# An antibody Fv against a bacterial YokE-like PH domain-containing protein

The starting design is an antibody Fv that has no reliably modelled position on its target, a bacterial YokE-like PH domain-containing protein. All structures and outcomes here come from computed predictions, not from measurements of affinity.

Target sequence: MQIKDYLNEILDILSTNPFIESQNLAFEERPPNAAFIAGTIIFTNSAKLHFKEFVVFKAEGVNILKYGYNFLSKDTTLIFRYDNALDPQAKKLSTYPEHKHIPEELLPAKRPSFKEVLREITGLIEREK

Starting design: VH: EVQLVQSGAEVKKPGESLKISCKGSGYTSTKNYIGWVRQMPGKGLEWMGIIDLEDGYARYSPSFQGQVTISADKSITTAYLQWSSLKASDTAMYYCARGLPGMRTFGLDLWGQGTLVTVSS VL: DIVMTQTPLSSPVTLGQPASISCRSSQSLNIGERLQRLSWLQQRPGQPPRLLIYEGSERDSGVPDRFSGSGAGTDFTLKISRVEAEDVGVYYCMQNINFLITFGGGTKVEIK

This is the structural model for those sequences.
Amino acid sequence: MQIKDYLNEILDILSTNPFIESQNLAFEERPPNAAFIAGTIIFTNSAKLHFKEFVVFKAEGVNILKYGYNFLSKDTTLIFRYDNALDPQAKKLSTYPEHKHIPEELLPAKRPSFKEVLREITGLIEREK
Amino acid sequence: EVQLVQSGAEVKKPGESLKISCKGSGYTSTKNYIGWVRQMPGKGLEWMGIIDLEDGYARYSPSFQGQVTISADKSITTAYLQWSSLKASDTAMYYCARGLPGMRTFGLDLWGQGTLVTVSS
Amino acid sequence: DIVMTQTPLSSPVTLGQPASISCRSSQSLNIGERLQRLSWLQQRPGQPPRLLIYEGSERDSGVPDRFSGSGAGTDFTLKISRVEAEDVGVYYCMQNINFLITFGGGTKVEIK
């Protein structure tokens, strides 16, 4: 898989979600086979998802070495964050270094797929109605 | 062979309901999207909306929101376009088209043969 | 909505001569420096549309190399280097930068 194919997959997933008002995607190639990819997605309720990944591209596919999926309310208050930063507070979790933040809590979590993150967000937006 | 097969031509009267179908064949994945495109006689292409076969979420262009229903049955890899009450202005050719995330920039890389819908008194 | 404007509306061409079709968008179709969310479709008489070019310049499988796409940002061009009889039809540009896909008005290519 080439970087272009991966970027297009992300863009296609974003472009078909009806709860997204706007998005952008920025990337920085790190030759020979890596990239840093980031995007800010704004939803219909004005909440935001900050997305970032450091990925390595190989013949067999994409390897995501670092990630952060940071979902904030319109007032910039944390709703949830998934990441694999080497957080000392996450060392006790069975999924370390992978973990999920919610207000006042740190939970075990493996990396969700991008569609799974959007599904979680969509569910939260639908419950506000 | 991979293809999209649409249901046959329809002749209807104003006020009648209609549901037309678009079935994928020669496939093994439900990771695709099906979009619907209207082409009025002698006119260009109009985007109606799209459905994700994996989760069943439909999205509509503003011109068609509330005018049609897009649905799917992923167990038979089929998408549907449905009217509750047809108007003469719904007379058109309706195409379905497939989108695959990441491939050929989200799709429309595979098109059905079209379903002609004629609505007249 | 992103407005897509095609010119010309009609392009009568002598067999074997080039044709050039322009498409302009009301907003940039670039994502970064590398991605253009612009496709070209061909609709032959009595047939469904067919993907020709994606990402501004990439030919779909089975598309002859006489078809080429170019451009970036808001300006895109489809060229047919030598028009053949089978190239008669209507050509549409299409953007998919978001889920509200929009099409150009179409350009009819015909043999004069």
């Amino acid at each position: 898989m080439q970087i272009k194919d991966y970027l297009n997959e992300i863009l296609d997933i974003l472009s078909t979600n009806p709860f997204i008002e706007s998005q952008n995607l920025a990337f920085e190639e790190r030759p020979p086979n890596a990239a840093f990819i980031a995007g800010t997605i704004i939803f219909t309720n004005s909440a935001k998802l900050h997305f970032k990944e450091f990925v390595v591209f190989k013949a067999e596919g994409v390897n995501i070495l670092k990630y952060g999926y940071n979902f904030l309310s319109k007032d910039t208050t944390l709703i949830f964050r998934y990441d694999n930063a080497l957080d000392p507070q996450a060392k006790k979790l069975s999924t370390y270094p992978e973990h999920k933040h919610i207000p006042e809590e740190l939970l075990p979590a493996k990396r969700p797929s991008f569609k799974e993150v959007l599904r979680e967000i969509t569910g939260l937006i639908e419950r506000e109605k | 062979e991979v293809q999209l097969v649409q249901s046959g031509a329809e002749v209807k009267k104003p006020g009648e309901s209609l549901k037309i179908s678009c079935k994928g064949s020669g496939y093994t994945s439900t990771k695709n999207y099906i979009g619907w495109v209207r082409q009025m006689p002698g006119k260009g292409l109009e985007w109606m909306g799209i459905i994700d076969l994996e989760d069943g979420y439909a999205r509509y262009s503003p011109s068609f929101q509330g005018q049609v229903t897009i649905s799917a049955d992923k167990s038979i890899t089929t998408a549907y376009l449905q009217w509750s009450s047809l108007k003469a202005s719904d007379t058109a050719m309706y195409y379905c088209a497939r989108g695959l995330p990441g491939m050929r920039t989200f799709g429309l890389d595979l098109w059905g043969q079209g379903t002609l819908v004629t609505v007249s008194s | 909505d992103i407005v897509m404007t095609q010119t010309p509306l009609s392009s009568p061409v002598t067999l074997g001569q080039p044709a050039s079709i322009s498409c302009r968008s009301s907003q940039s179709l670039n994502i970064g420096e590398r991605l253009q969310r612009l496709s070209w479709l061909q609709q032959r008489p009595g047939q469904p549309p067919r993907l020709l070019i994606y990402e501004g310049s990439e030919r779909d499988s089975g598309v002859p190399d006489r078809f080429s796409g170019s451009g970036a940002g808001t300006d895109f061009t489809l060229k047919i280097s030598r028009v053949e009889a089978e190239d008669v039809g209507v050509y549409y540009c299409m953007q998919n930068i978001n889920f509200l896909i929009t099409f150009g008005g179409g350009t009819k290519v015909e043999i004069k």

Residues are numbered sequentially along each chain, not by an antibody scheme, and binder residues are marked heavy-chain or light-chain. Each variant is made from, and compared with, the best design so far, called the reference.

## Heavy-chain G102Y

Heavy-chain G102 lies in CDR-H3 and has no assignable contacts in the starting design. Replacing it with tyrosine is predicted to weaken binding. The variant also lacks a dependable pose, so contacts cannot explain the result, and the starting design remains the reference.

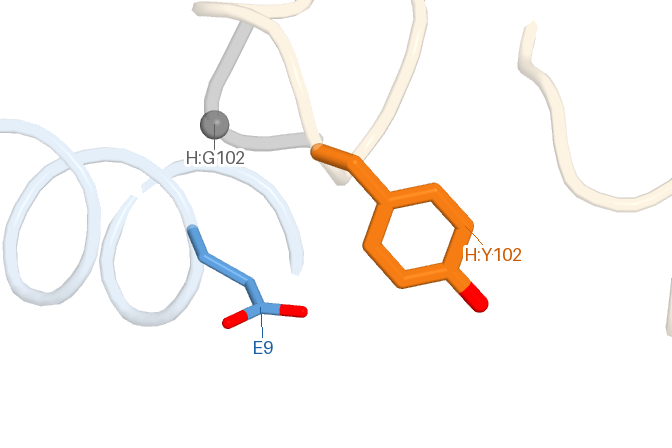
Heavy-chain G102Y near target E9, with the old binder laid onto the new pose, the old side chain in gray, the new one in orange and the target in blue. These views use one predicted model apiece and draw its polar contacts as dashes; the text goes by what most predictions agree on, which may be fewer bonds.

## Light-chain L35I

Light-chain L35, in CDR-L1, likewise has no defined partners. The substitution to isoleucine is expected to help, and this variant becomes the reference.

The Fv now takes up a definite position, with light-chain I35 grazing target L7, N8 and L11 on a helix and F27 on a strand. A side chain that branches closer to the backbone may suit this largely nonpolar patch, though such faint contacts are only a partial explanation.

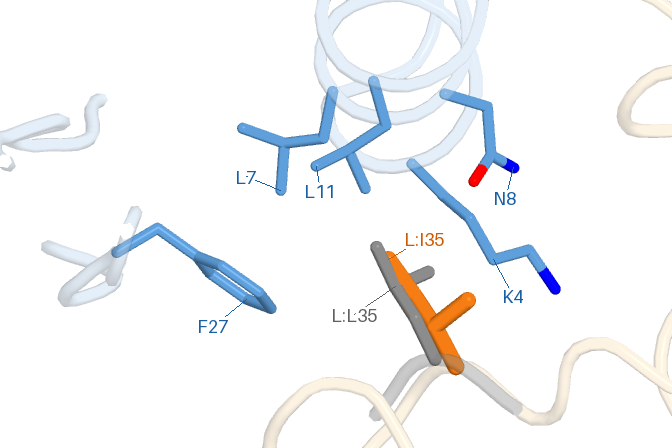
Light-chain L35I with target K4, L7, N8, L11 and F27.

## Heavy-chain N32S and light-chain I31F

Heavy-chain N32, in CDR-H1, makes no consistent contact, while light-chain I31, in CDR-L1, rests against target L11. Together, the substitutions are predicted to strengthen binding greatly, and both are carried forward.

Heavy-chain S32 still has no regular partner, but light-chain F31 spreads across target L7, L11, L25, A26 and F27. Elsewhere, heavy-chain Y57 gains packing and a hydrogen bond with target E126, heavy-chain R59 hydrogen bonds to the backbone of target I20, and heavy-chain T105 loses its packing against target N8. An aromatic ring covering the hydrophobic surface between helix and strand is the likeliest reason, although neither substitution is tested alone.

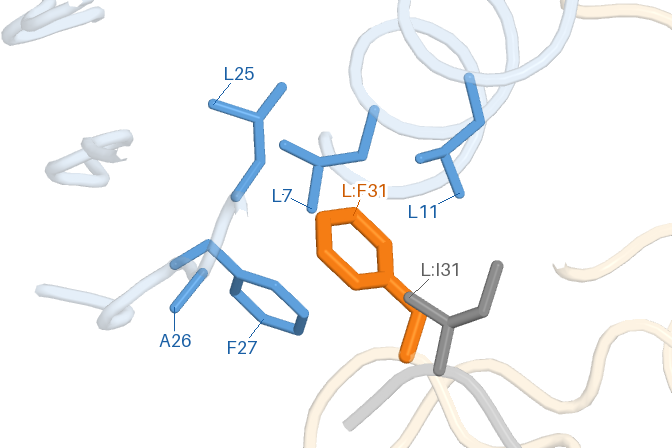
Light-chain I31F with target L7, L11, L25, A26 and F27.

## Heavy-chain Y33T and light-chain R37E

Heavy-chain Y33, in CDR-H1, lies against target T16 and hydrogen bonds to K115. Light-chain R37, in CDR-L1, hydrogen bonds to target N8, leans on L11 and forms a salt bridge with D12. This pair of substitutions is expected to hurt severely and is dropped.

The variant has no dependable pose. Glutamate would put a negative charge beside target D12, and threonine lacks the reach of tyrosine. Either or both could be responsible.

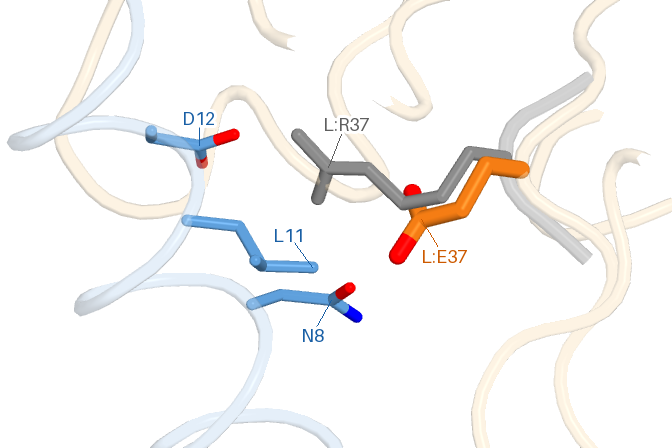
Light-chain R37E with target N8, L11 and D12, the variant laid onto the earlier design's pose.

## Heavy-chain A58Y and light-chain R34H

Heavy-chain A58, in CDR-H2, just brushes target P18, and light-chain R34, in CDR-L1, lies against target E29 in a salt bridge. The variant is predicted to bind much more weakly, so the reference stands.

Heavy-chain Y58 finds no lasting contact. Light-chain H34 touches target F27 and E29, hydrogen bonds to E29 and uses its backbone to hydrogen bond to K4, but the salt bridge is gone. Heavy-chain E54 loses its salt bridge to target R119, heavy-chain D55 gains one to target K115, and heavy-chain Y57 trades target E126 for a hydrogen bond to T122. The cost may come from the lost charge pair at target E29 or from tyrosine displacing CDR-H2.

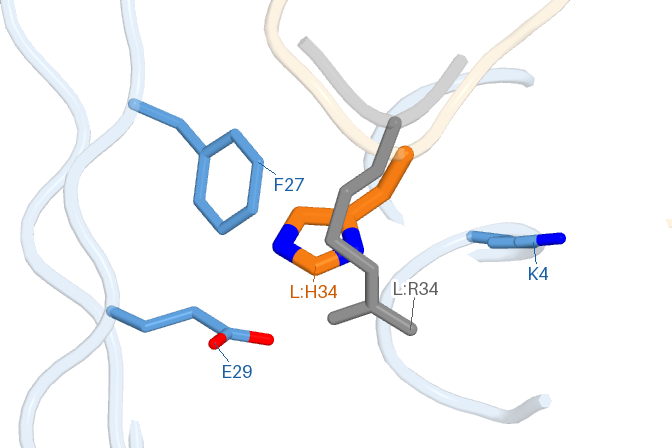
Light-chain R34H with target K4, F27 and E29.

## Heavy-chain F106Y

Heavy-chain F106, in CDR-H3, sits against target D12 and T16, and tyrosine adds a hydroxyl to its ring. The substitution is predicted to weaken binding sharply and is not kept.

Heavy-chain Y106 holds no consistent contact with the target. The site probably offers too little room for the hydroxyl, or no partner to compensate for burying it.

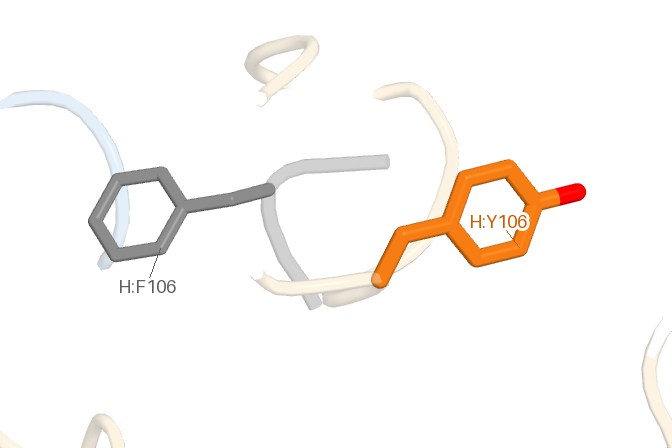
Heavy-chain F106Y, with the old binder laid onto the new pose and no target residue close enough to draw.

## Heavy-chain R59N

Heavy-chain R59, in CDR-H2, runs along the target loop at T16, N17 and P18, hydrogen bonding to the backbone of N17 and I20. Asparagine here is expected to hurt, and arginine stays.

Heavy-chain N59 still touches target T16 and hydrogen bonds to the backbone of S15, but misses the rest of the loop. Heavy-chain Y57 gains contact with target T122, while heavy-chain E54, P101 and F106 lose interactions with target R119, E9 and T16, respectively. Asparagine seems too short to reach the backbone groups that arginine holds.

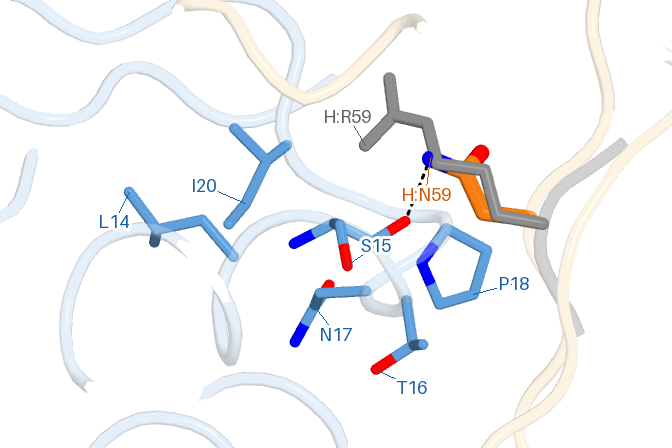
Heavy-chain R59N with target L14, S15, T16, N17, P18 and I20.

## Heavy-chain A58V and P101S

Heavy-chain A58 has only a glancing contact with target P18, whereas heavy-chain P101, in CDR-H3, rests on target E9 and I13. With valine and serine in their places, predicted binding is essentially unchanged, and the reference is retained.

Heavy-chain V58 skims target T16 and P18, and heavy-chain S101 skims target E9 and D12. Heavy-chain K31 and D55 gain salt bridges to target E9 and K115, respectively, and heavy-chain Y33 meets target D12. These gains may offset the loss of the links from heavy-chain E54 to target R119 and from heavy-chain Y57 to target E126. The same links vanish with heavy-chain A58Y and light-chain R34H, so their loss alone is unlikely to explain that variant's large drop.

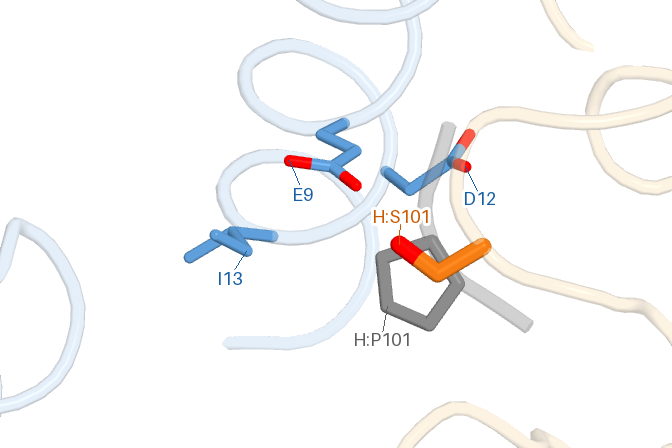
Heavy-chain P101S with target E9, D12 and I13.

## Light-chain F99D

Light-chain F99, in CDR-L3, covers target S15, I20, E21, S22 and Q23, where a loop runs into a strand. Aspartate is predicted to weaken binding substantially and is discarded.

The Fv no longer settles into a reliable position. The likely causes are the loss of a broad nonpolar contact and the arrival of a negative charge near target E21.

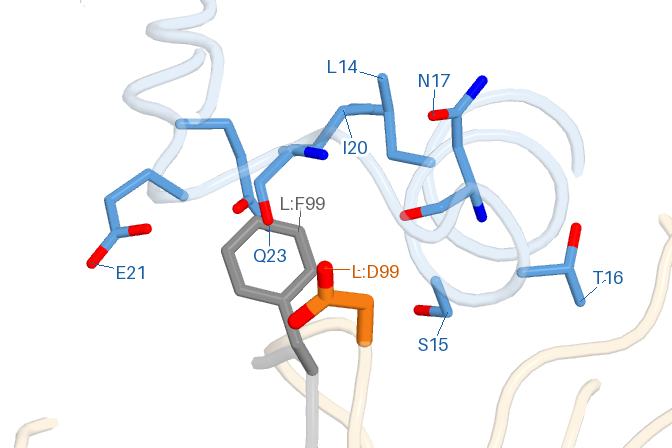
Light-chain F99D with target L14, S15, T16, N17, I20, E21 and Q23.

## Heavy-chain L100I

Heavy-chain L100, in CDR-H3, makes marginal contact with target D12. Isoleucine is expected to help, and the variant takes over as the reference.

Heavy-chain I100 touches target D12 just as lightly, while light-chain E55, in CDR-L2, now lies against target K4. The local contacts do not explain the gain, which may reflect a small change in the shape of CDR-H3.

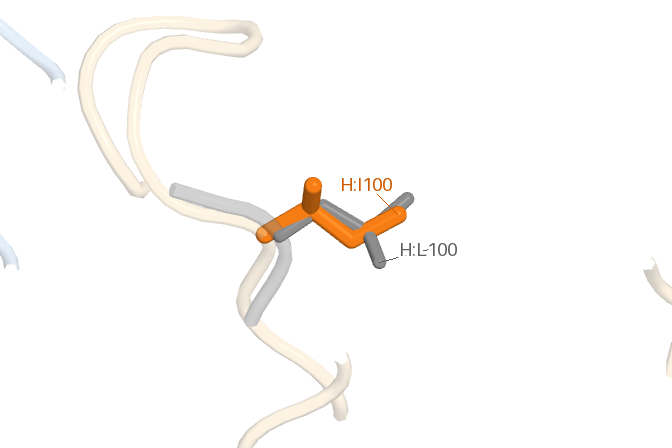
Heavy-chain L100I, with no target residue near enough to draw.

## Light-chain I101F

Light-chain I101, in CDR-L3, has no regular partner on the target. Phenylalanine is expected to make little difference and is not adopted. The ring does not engage the target either, which suggests that extra bulk here is tolerated but adds nothing to the interface.

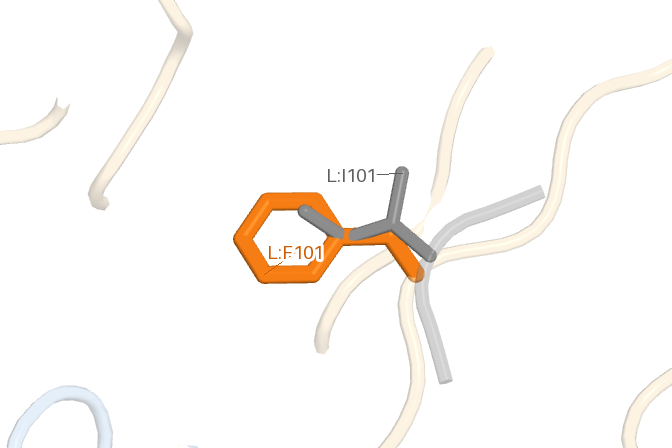
Light-chain I101F, with no target residue within drawing range.

## Heavy-chain G102N

In the current reference, the backbone of heavy-chain G102 hydrogen bonds to target D12. Asparagine is predicted to weaken binding greatly, so glycine remains.

Heavy-chain N102 loses that bond and only grazes target D5 and E9, and light-chain E55 loses its packing against target K4. Since tyrosine is also expected to hurt here, glycine's small size or backbone freedom may be what lets this loop approach the helix.

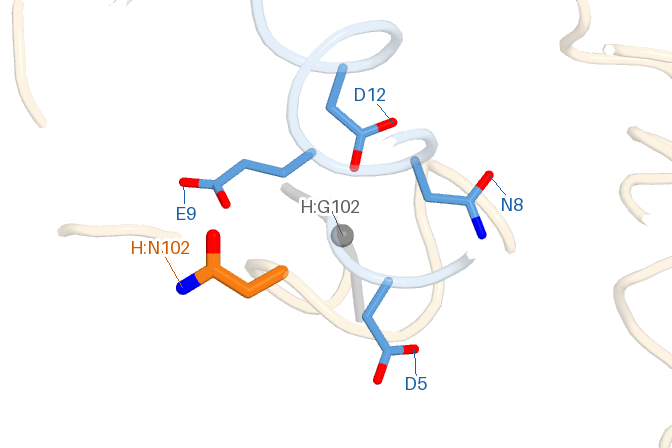
Heavy-chain G102N with target D5, N8, E9 and D12.

## Heavy-chain P101N and light-chain F31L

Heavy-chain P101 now contacts target E9, D12 and I13, and light-chain F31 covers target L7, L11 and F27. The two substitutions are expected to hurt badly, and neither is kept.

No reliable pose emerges. Leucine may cover the hydrophobic patch less fully than the ring, or asparagine may disturb CDR-H3. The earlier neutral variant containing heavy-chain P101S suggests that proline can be replaced, but it does not settle which change matters here.

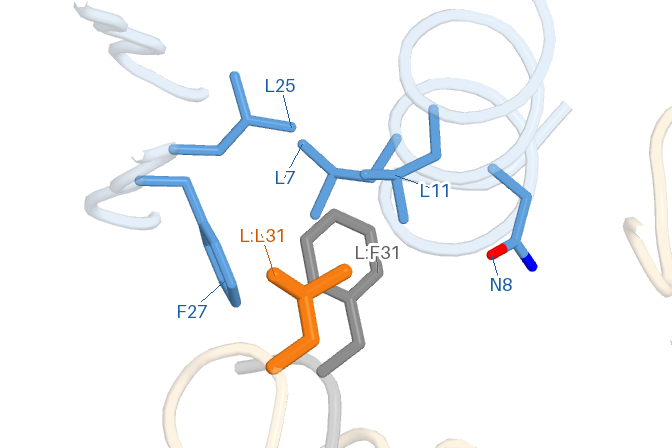
Light-chain F31L with target L7, N8, L11, L25 and F27.

## Heavy-chain K31Y and F106Y

Heavy-chain K31, in CDR-H1, has no persistent contact in the reference, and heavy-chain F106 rests on target D12. Tyrosine at both positions is predicted to weaken binding severely, and the reference stays.

The variant cannot be placed with confidence. Heavy-chain F106Y already carries a large predicted penalty alone and could account for this one, leaving the effect of heavy-chain K31Y unknown.

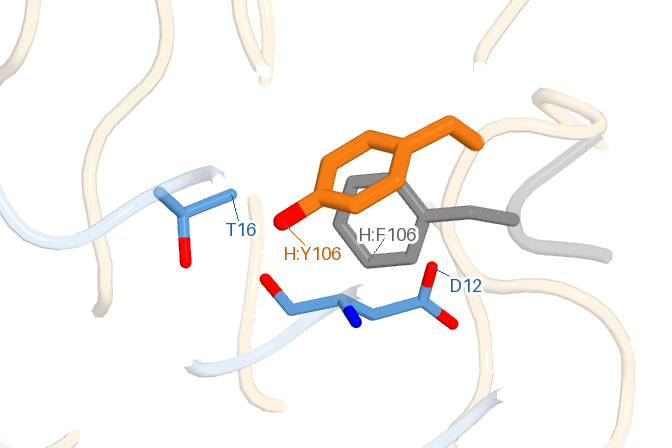
Heavy-chain F106Y with target D12 and T16, the variant laid onto the earlier design's pose.

## Heavy-chain F106L and light-chain F99L

Heavy-chain F106 lies against target D12, and light-chain F99 in this reference rests only on target S15. Changing both to leucine is predicted to strengthen binding, and the variant becomes the reference.

Heavy-chain L106 keeps the contact with target D12, while light-chain L99 settles against target L14, I20, S22 and Q23. A compact hydrophobic side chain may fit these sites better than a ring while avoiding the polarity of the tyrosine and aspartate tried earlier. The visible change is at light-chain L99, but the individual contributions are not separated.

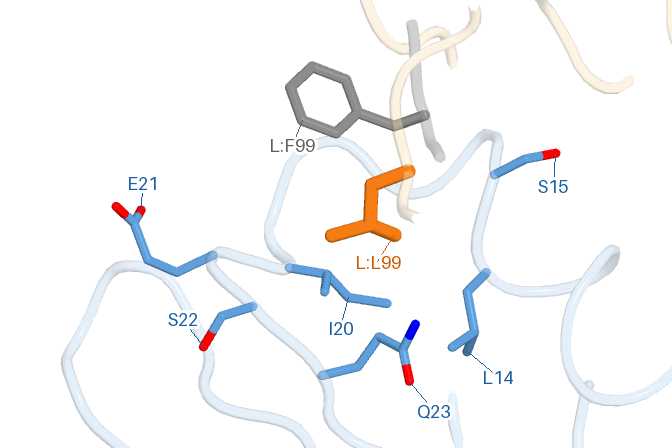
Light-chain F99L with target L14, S15, I20, E21, S22 and Q23.

## Heavy-chain G102Q

Heavy-chain G102 still makes its backbone hydrogen bond to target D12. Glutamine is expected to hurt considerably and is set aside.

Heavy-chain Q102 merely brushes target D5. Packing shifts across the interface: heavy-chain Y57, heavy-chain T105 and light-chain F31 gain target F19, N8 and L25, respectively, while heavy-chain D52, heavy-chain R59 and light-chain E55 lose target T16, S15 and K4. As with asparagine, the side chain probably pushes the loop away from target D12.

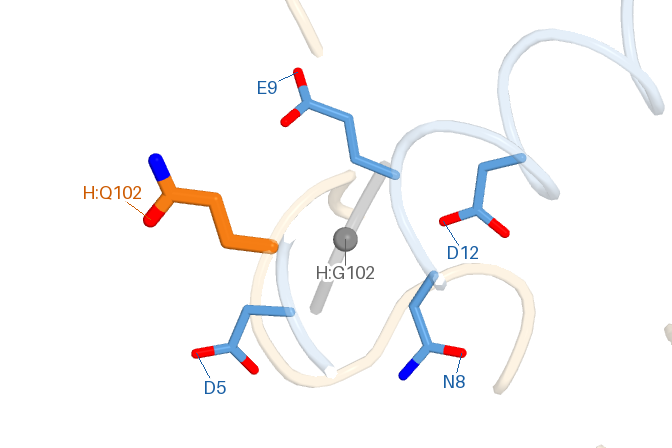
Heavy-chain G102Q with target D5, N8, E9 and D12.

## Heavy-chain Y33K and T105K

Heavy-chain Y33 leans on target T16, and heavy-chain T105, in CDR-H3, lightly meets target N8 and D12. Lysine at both positions is predicted to weaken binding by a wide margin, and neither is carried forward.

Heavy-chain K33 keeps contact with target T16 and hydrogen bonds to S15, T16 and the backbone of D12, whereas heavy-chain K105 finds no stable partner. Heavy-chain Y57 and light-chain I35 gain packing with target F19 and L7, respectively, while heavy-chain R59 and light-chain E55 lose it with target S15 and K4. Neither lysine forms a salt bridge with the target, so the cost of partly burying charge may outweigh the new hydrogen bonds.

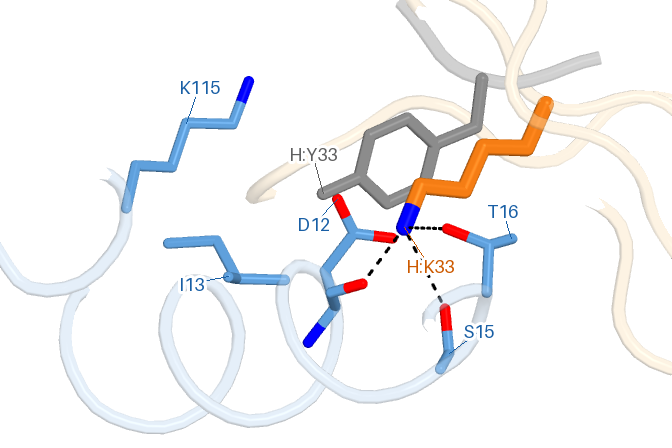
Heavy-chain Y33K with target D12, I13, S15, T16 and K115.

## The resulting design

The best design overall is the reference established by heavy-chain F106L and light-chain F99L. It also carries heavy-chain N32S and L100I and light-chain I31F and L35I. Its interface is confidently modelled, and it is predicted to bind far more strongly than the starting design.

Final design: VH: EVQLVQSGAEVKKPGESLKISCKGSGYTSTKSYIGWVRQMPGKGLEWMGIIDLEDGYARYSPSFQGQVTISADKSITTAYLQWSSLKASDTAMYYCARGIPGMRTLGLDLWGQGTLVTVSS VL: DIVMTQTPLSSPVTLGQPASISCRSSQSLNFGERIQRLSWLQQRPGQPPRLLIYEGSERDSGVPDRFSGSGAGTDFTLKISRVEAEDVGVYYCMQNINLLITFGGGTKVEIK

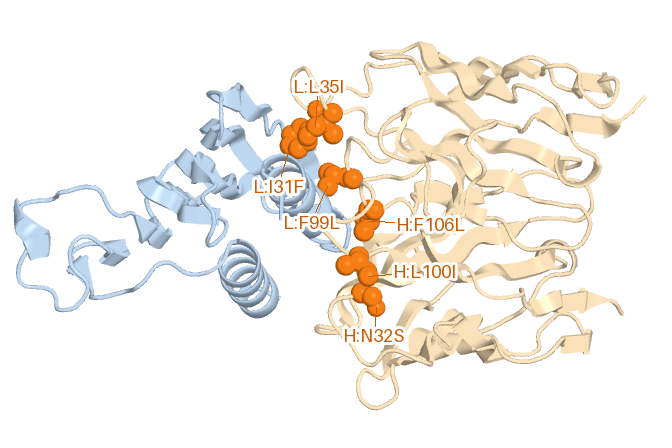
The whole final complex, with the target in pale blue, the binder in pale orange and the side chains that differ from the start as orange spheres.

## What this target wants from a binder

The predictions favor nonpolar cover at two places. At target L7, L11 and F27, they favor an aromatic ring at light-chain 31, with isoleucine nearby at light-chain 35. At target L14, I20, S22 and Q23, they favor leucine at light-chain 99. The choices at light-chain 31 and 99 rest partly on paired substitutions.

Around target D12, the favored arrangement is a salt bridge from light-chain R37, a backbone hydrogen bond from glycine at heavy-chain 102 and a nonpolar side chain at heavy-chain 106. Isoleucine at heavy-chain 100 is expected to help, perhaps indirectly. Along the adjoining target loop, heavy-chain Y33 and I50 rest on target T16, and the long arginine at heavy-chain 59 reaches the backbone of target N17 and I20.

Complementary charges complete the modelled interface. Heavy-chain D52 and E54 pair with target K115, heavy-chain D55 with target R119, light-chain R34 with target E29, and light-chain E55 with target K4. Heavy-chain Y57 and light-chain N98 add hydrogen bonds to target E126 and Q23, respectively.

The predictions argue most directly against replacing heavy-chain G102, shortening heavy-chain R59, adding a ring hydroxyl at heavy-chain 106 or placing an acid at light-chain 99. Paired substitutions also caution against giving up heavy-chain Y33 or light-chain F31, R34 or R37. Overall, they favor close fit and matched charge over simply adding hydrogen bonds.